Student: The target is a TlpA family protein disulfide reductase from Burkholderiales.

Target sequence: MTLGNACGFGQHQPGRYDARRRGFHEQVLARCHRHRGGVFLLYRPAKIPGELVTEFSHGASGSQVMVGGRCLQERCLTIVVAPWCPACRRMKGTISALRQQVEADGRPVFLVIGMDKPEALQNYARQHSETVLLDMNRSFTKRANIRSVPYFAVTNHKGEIVEEMKGGYDDVREMRRRLGV

Starting minibinder: MARFEYSDDEVRETAEYLYYKRPELFPGFSGSFDEAVDIVRKGMRRGGASISFEDFAEFIRREVRRRR

Folding the sequences together gives this model.
Amino acid sequence: MTLGNACGFGQHQPGRYDARRRGFHEQVLARCHRHRGGVFLLYRPAKIPGELVTEFSHGASGSQVMVGGRCLQERCLTIVVAPWCPACRRMKGTISALRQQVEADGRPVFLVIGMDKPEALQNYARQHSETVLLDMNRSFTKRANIRSVPYFAVTNHKGEIVEEMKGGYDDVREMRRRLGV
Amino acid sequence: MARFEYSDDEVRETAEYLYYKRPELFPGFSGSFDEAVDIVRKGMRRGGASISFEDFAEFIRREVRRRR
């Protein structure tokens, strides 16, 4: 009948859940099929959609660049933080170290500052020596349904989320282990 | 899993940001900045290592109403 796939979507883990749960409860779409004695819901993998954000480096806003969507490498890491977020502020150094180590392995890292007013995003960006990305009109976080910060997602070639972590650890090694990067 | 234990400095820094840059979180609040710090400390304890703005804001608004 079907190809007899066992469930390929593992047991859900709280840190890997789709952030869209806030306004409408919809399970993350999974591609798994249970064997004949059960019921599978065939569903699409969760993705981080492509959106234009404003690049910020050297103390100034620059051109628009794409975050999300296809990942030209095997894995891309997307990190979302907000200026009002205490855990984000505390983890700023840890996030910078995480980014440096993951980029040193050849994996792209996108640090997005969002979920606040444009002036606040720019002020927070000035506290970073590395290039960061500003979700100035909130379209990225809205389309990605990211509501809690700090937020971490690892995506594949198709932009599908393969690892997700809501909140973090003040320990780069542990974060890399959990994110598979 | 792990929850952050925030220092007094971290609480104060967060409170300074919220109280002065996000005054809409404290509608009708007539208390001192020190009272705002206490409210924010409690909100940070509830949030742990991850927080949504809406949950944080709602907690603050409830505390502001309670202290009228």

All structures and binding outcomes here are computed predictions, not measurements.

Does R22→Y in the binder leave binding unchanged?

Tutor: No, predicted binding goes up sharply. In a binder loop, R22 forms a salt bridge with the target's D116. Tyrosine hydrogen-bonds to that aspartate and also rests against it and neighbouring K117, while binder K21 gains a backbone hydrogen bond to K117. The ring probably helps by adding packing while preserving a polar link. This mutant becomes the best design so far.

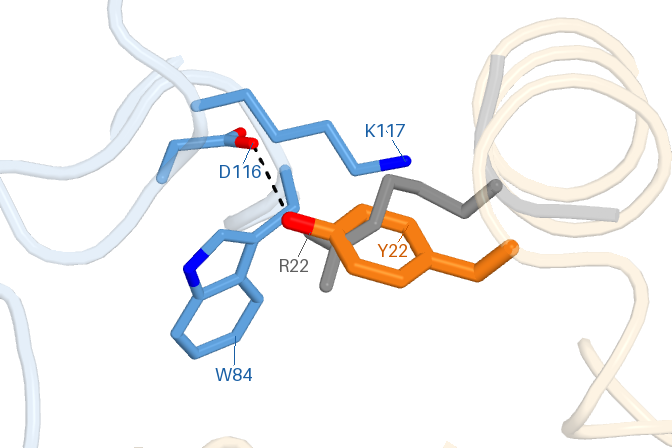
R22→Y, with the old side chain in gray, the new one in orange, and target residues W84, D116 and K117 in blue. Dashes in these pictures mark polar contacts in a single prediction; the text goes by what most predictions agree on, which may be fewer bonds.

Student: Does F4→Q weaken or strengthen binding to the target?

Tutor: It weakens predicted binding relative to the best design so far. F4, in the binder's opening loop, lies against target A87 and M91, whereas glutamine only grazes target R90. A flexible polar side chain seems a poor match for this nonpolar patch, so F4 stays.

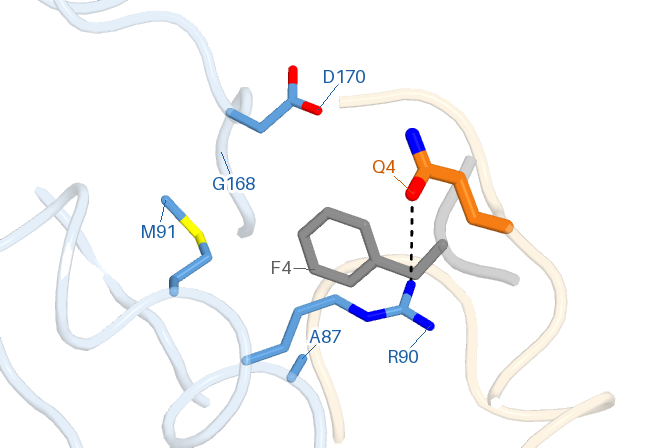
F4→Q, shown with target A87, R90 and M91.

Student: Does E10→A compromise recognition of the target?

Tutor: Yes, predicted recognition is badly compromised. E10, on the binder's first helix, leans on target R90 and forms a salt bridge with it. Alanine is short and uncharged and makes no lasting contact. Losing that pairing probably explains the drop, and E10 is kept.

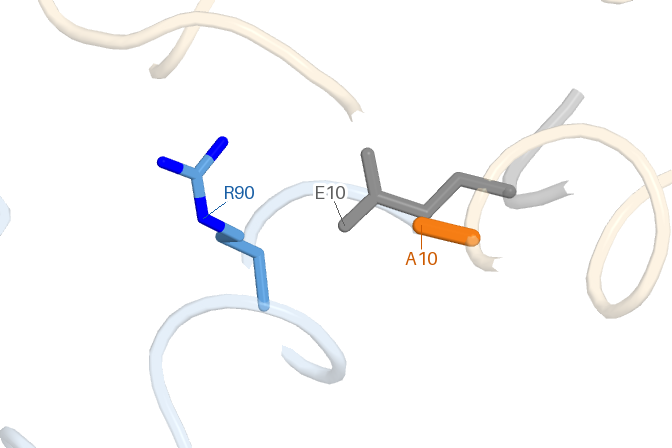
E10→A, shown with target R90.

Student: True or false: E54→D would cost the binder some of its binding.

Tutor: False; binding is predicted to stay about level. E54, on the binder's third helix, only brushes target R147, while the shorter aspartate forms a salt bridge with it. A new charge pair need not bring a net benefit, perhaps because both groups already interact well with water. The substitution is not adopted.

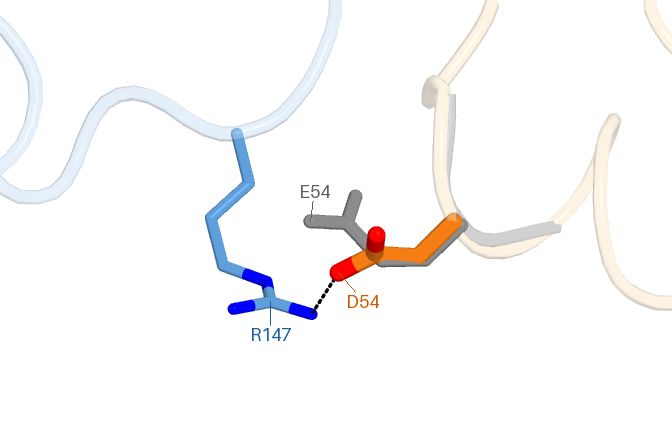
E54→D, shown with target R147.

Student: Is M1→F a gain or a loss for binding?

Tutor: Seemingly neither; the prediction is a wash. The binder's first residue has only a glancing contact with target Y169, and phenylalanine finds no stable partner. Methionine remains.

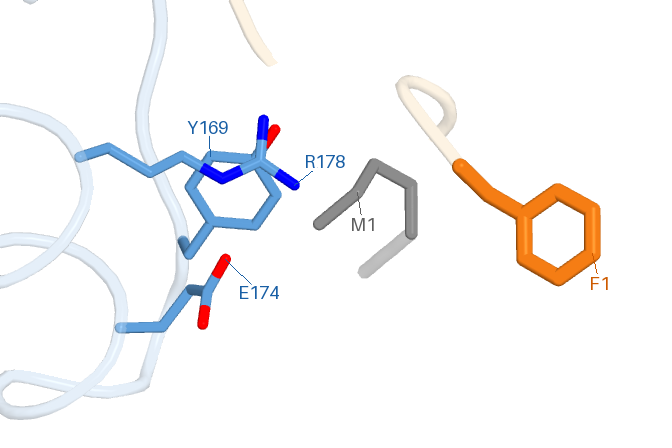
M1→F, shown with target Y169, E174 and R178.

Student: Does F53→R leave binding unchanged?

Tutor: No, predicted binding falls steeply. F53, on the binder's third helix, sits against target W84. Arginine still reaches that tryptophan, but brings its positive charge close to target R138. Repulsion and the loss of an aromatic partner for W84 are both plausible causes. A new contact between binder M1 and target G167 does not compensate, so F53 stays.

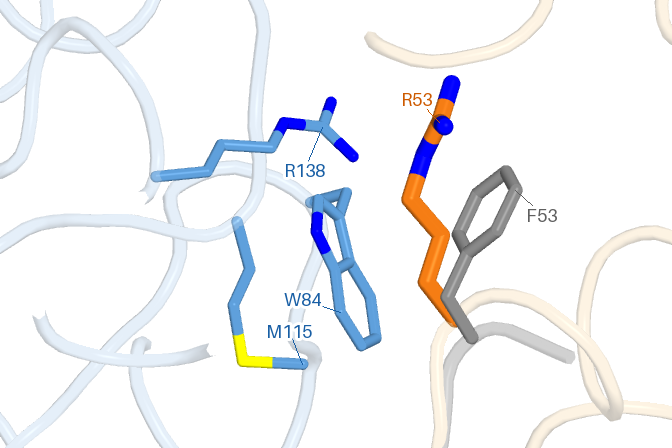
F53→R, shown with target W84, M115 and R138.

Student: Does E13→L weaken or strengthen binding?

Tutor: It weakens modelled binding. E13, on the binder's first helix, makes a salt bridge with target R89. Leucine can lie along the arginine but cannot complement its charge, and packing alone appears to be worth less here. The glutamate is retained.

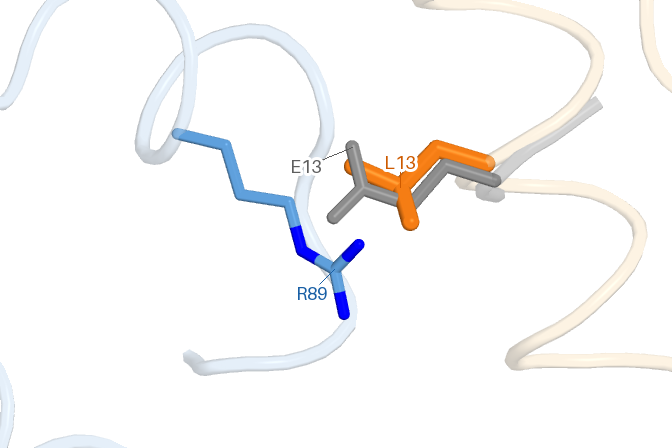
E13→L, shown with target R89.

Student: Do E5→D and L18→F together compromise recognition?

Tutor: No, predicted recognition improves. In the binder's opening loop, D5 keeps the backbone hydrogen bond that E5 makes to target R90. On the first helix, F18 settles against target W84, which leucine scarcely reaches. Elsewhere, binder M1 gains contact with target G167, and binder F56 loses contact with W84. The added aromatic packing is a plausible explanation, but neither substitution is tried alone, so neither can take the credit. Both enter the best design so far.

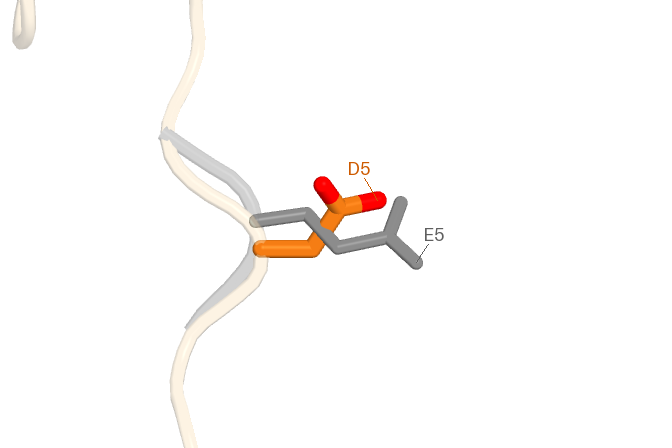
E5→D, with no target residue near enough to be drawn.

Student: True or false: M1→D would cost some binding.

Tutor: False; predicted binding is retained. In the best design so far, binder M1 lies along the target from M165 to Y169, while aspartate holds no persistent contact. Since giving this up makes little difference, the chain's tip probably contributes little. The substitution is not carried forward.

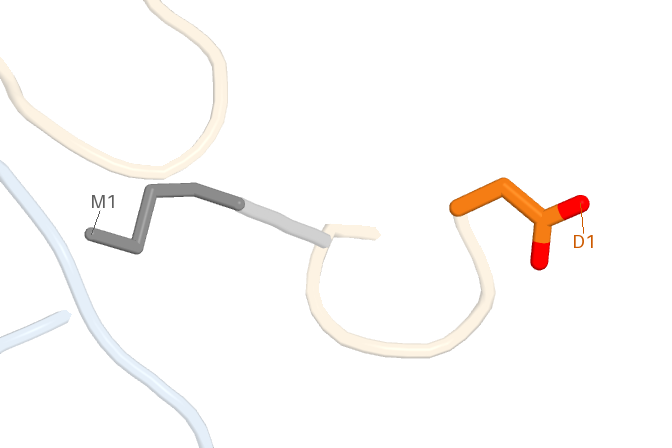
M1→D, with the old binder overlaid on the new pose and no target residue near enough to be drawn.

Student: Is the mutant with A49→G and S50→A a gain or a loss?

Tutor: Apparently neither, by the prediction. Both positions are in the binder loop before the third helix. Residue 49 only skims the target around A87, V149 and P150, as either alanine or glycine. S50 hydrogen-bonds to target S148 and the backbone of V149, and touches target K166. Alanine lacks the hydroxyl for those bonds but rests against S148 and K166. The bonds seem dispensable, at least in this pairing, and neither substitution is kept.

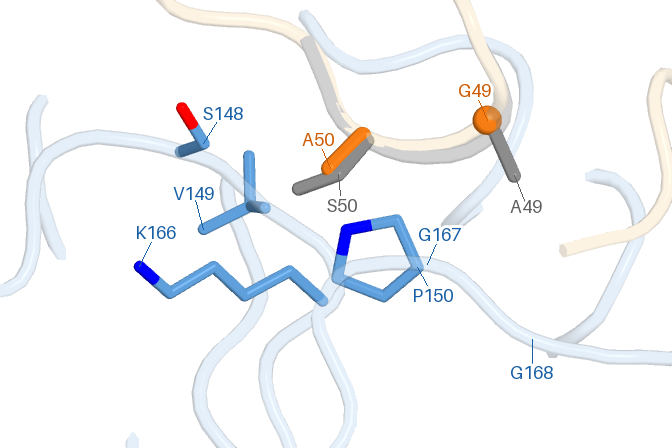
A49→G and S50→A, shown with target S148, V149, P150 and K166.

Student: Does I51→L leave binding unchanged?

Tutor: Yes, computed binding is essentially unchanged. In that same binder loop, I51 contacts target W84 and forms a backbone-to-backbone hydrogen bond with target V149. Leucine keeps both and also reaches target P86, while binder S50 loses its bond to the V149 backbone. These changes may offset each other, and leucine is not adopted.

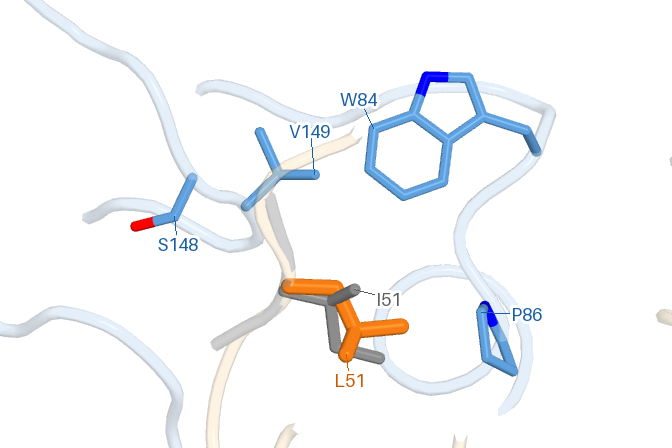
I51→L, shown with target W84, P86, S148 and V149.

Student: Does Y17→F weaken or strengthen binding?

Tutor: It greatly weakens predicted binding. Y17, on the binder's first helix, covers target P83 and W84 and hydrogen-bonds to target D116. Phenylalanine preserves the packing and lacks only the hydroxyl, which points to the bond with D116 as the important loss. Y17 stays.

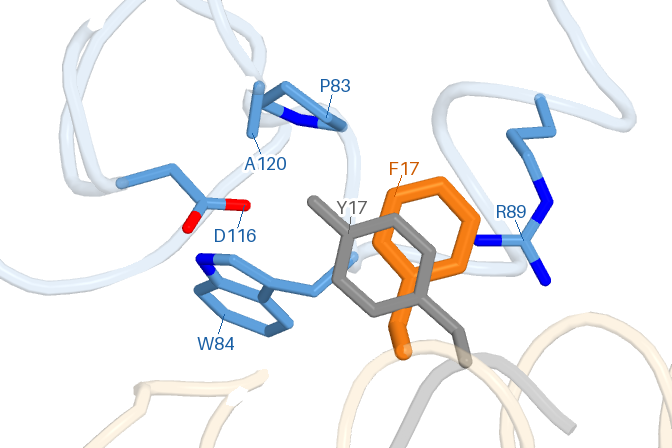
Y17→F, shown with target P83, W84 and D116.

Student: Do A2→W and F4→H together compromise recognition?

Tutor: Yes, recognition is predicted to suffer. In the binder's opening loop, tryptophan touches target Y169 just as alanine does. F4 here nestles among target A87, R90, M91 and D170, whereas histidine merely grazes R90. Binder Y6 gains packing against R90, and binder M1 loses it against target M165. The result echoes F4→Q, though an effect of the tryptophan cannot be separated out. Both substitutions are dropped.

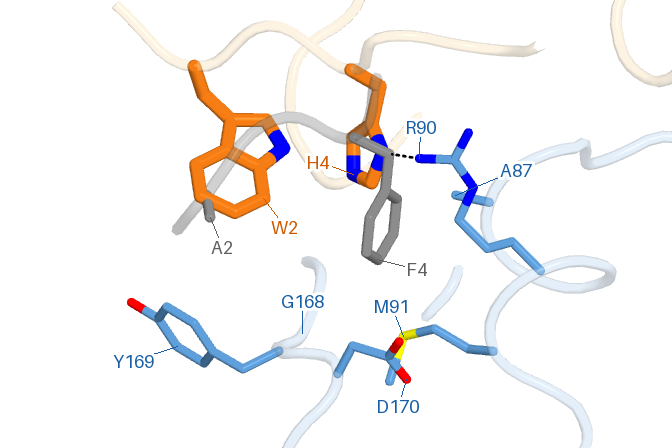
A2→W and F4→H, shown with target A87, R90, M91, Y169 and D170.

Student: True or false: Y17→W would cost some binding.

Tutor: True, predicted binding drops, though less than with phenylalanine. Tryptophan keeps the packing against target P83 and W84, still hydrogen-bonds to D116, and even reaches target A120. The contacts therefore do not explain the loss; the bulkier ring may simply fit less well. Tyrosine is kept.

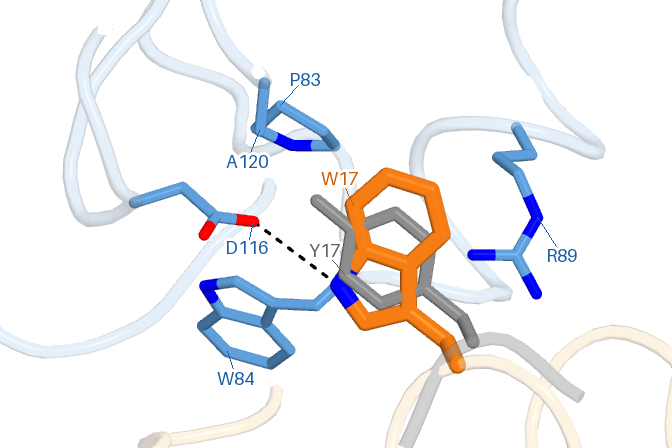
Y17→W, shown with target P83, W84, D116 and A120.

Student: In your view, is I51→Y a gain or a loss?

Tutor: A gain, the prediction suggests. Tyrosine preserves isoleucine's backbone bond to target V149 and extends the packing from W84 across target C85, P86 and A87. Binder F56 also gains contact with P86. Meanwhile, binder S50 loses its links to the V149 backbone and target K166, and binder M1 parts from target M165. The broad ring probably covers this stretch better than isoleucine or leucine can. This is now the best design so far.

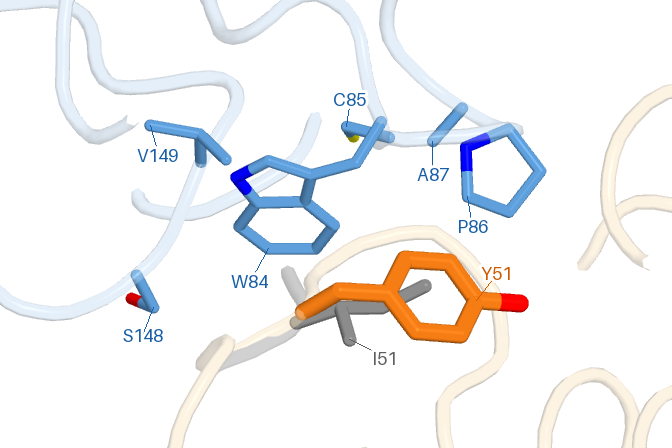
I51→Y, shown with target W84, C85, P86, A87 and V149.

Student: Does F56→Q leave binding unchanged?

Tutor: No, modelled binding goes down. F56, on the binder's third helix, presses against target P86. Glutamine keeps no regular contact, and binder S50 also loses its hydrogen bond to target S148. Proline's nonpolar ring likely prefers an aromatic neighbour to an amide, so F56 remains.

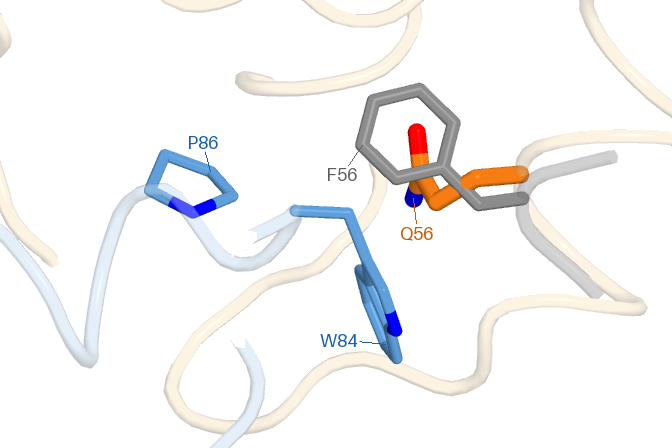
F56→Q, shown with target W84 and P86.

Student: Does Y51→F weaken or strengthen binding?

Tutor: Neither; predicted binding holds steady. Phenylalanine covers the same target stretch from W84 to A87 and keeps the backbone bond to V149, although binder Y6 and S50 lose their hydrogen bonds to the target's A87 backbone and S148, respectively. Unlike binder position 17, this site seems to benefit from the ring without needing the hydroxyl. Y51 stays.

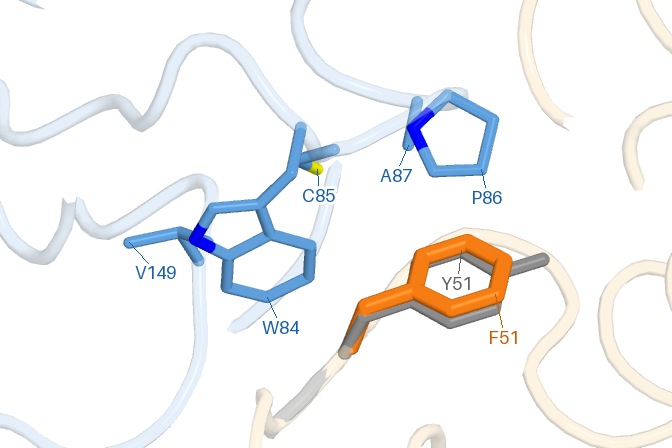
Y51→F, shown with target W84, C85, P86, A87 and V149.

Student: Does S52→D compromise recognition?

Tutor: No, predicted recognition is about the same. S52, in the binder loop, lightly touches target W84, R147 and S148. Aspartate lies against R147 and forms a salt bridge, while binder S50 loses its bond to S148. As with E54→D, pairing with R147 brings no evident advantage, and serine is kept.

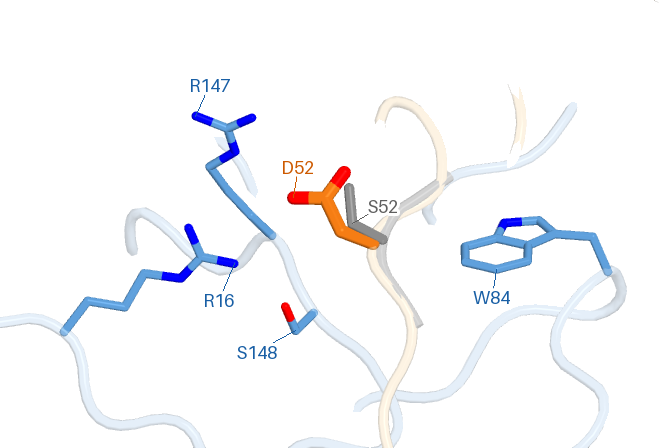
S52→D, shown with target W84, R147 and S148.

Student: Which design comes out best overall?

Tutor: The one carrying E5→D, L18→F, R22→Y and I51→Y. It is predicted to bind far better than the starting design, and its interface is modelled with confidence.

Final sequence: MARFDYSDDEVRETAEYFYYKYPELFPGFSGSFDEAVDIVRKGMRRGGASYSFEDFAEFIRREVRRRR

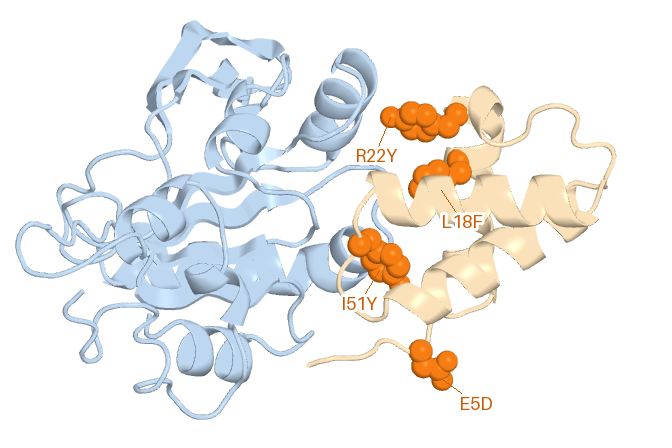
The final complex, with the target in pale blue, the binder in pale orange, and side chains that differ from the start as orange spheres.

Student: What does this target want from a binder?

Tutor: The predictions favor aromatic cover over the target's stretch from P83 to A87. Binder Y17, F18 and F53 meet W84, F56 meets P86, and tyrosine or phenylalanine at binder position 51 spans W84 to A87 while its backbone bonds to target V149. Phenylalanine at binder position 4 suits the patch around target A87 and M91.

Around this core, they favor particular polar partners: tyrosines at binder positions 17 and 22 to hydrogen-bond with target D116, and glutamates at 10 and 13 to pair with target R90 and R89.

They argue against polar replacements for binder F4 or F56, removing the charge of E10 or E13, exchanging Y17 for phenylalanine or tryptophan, and placing a positive charge at position 53, near target R138. Changing the binder's first residue or adding salt bridges to target R147 brings no clear predicted benefit.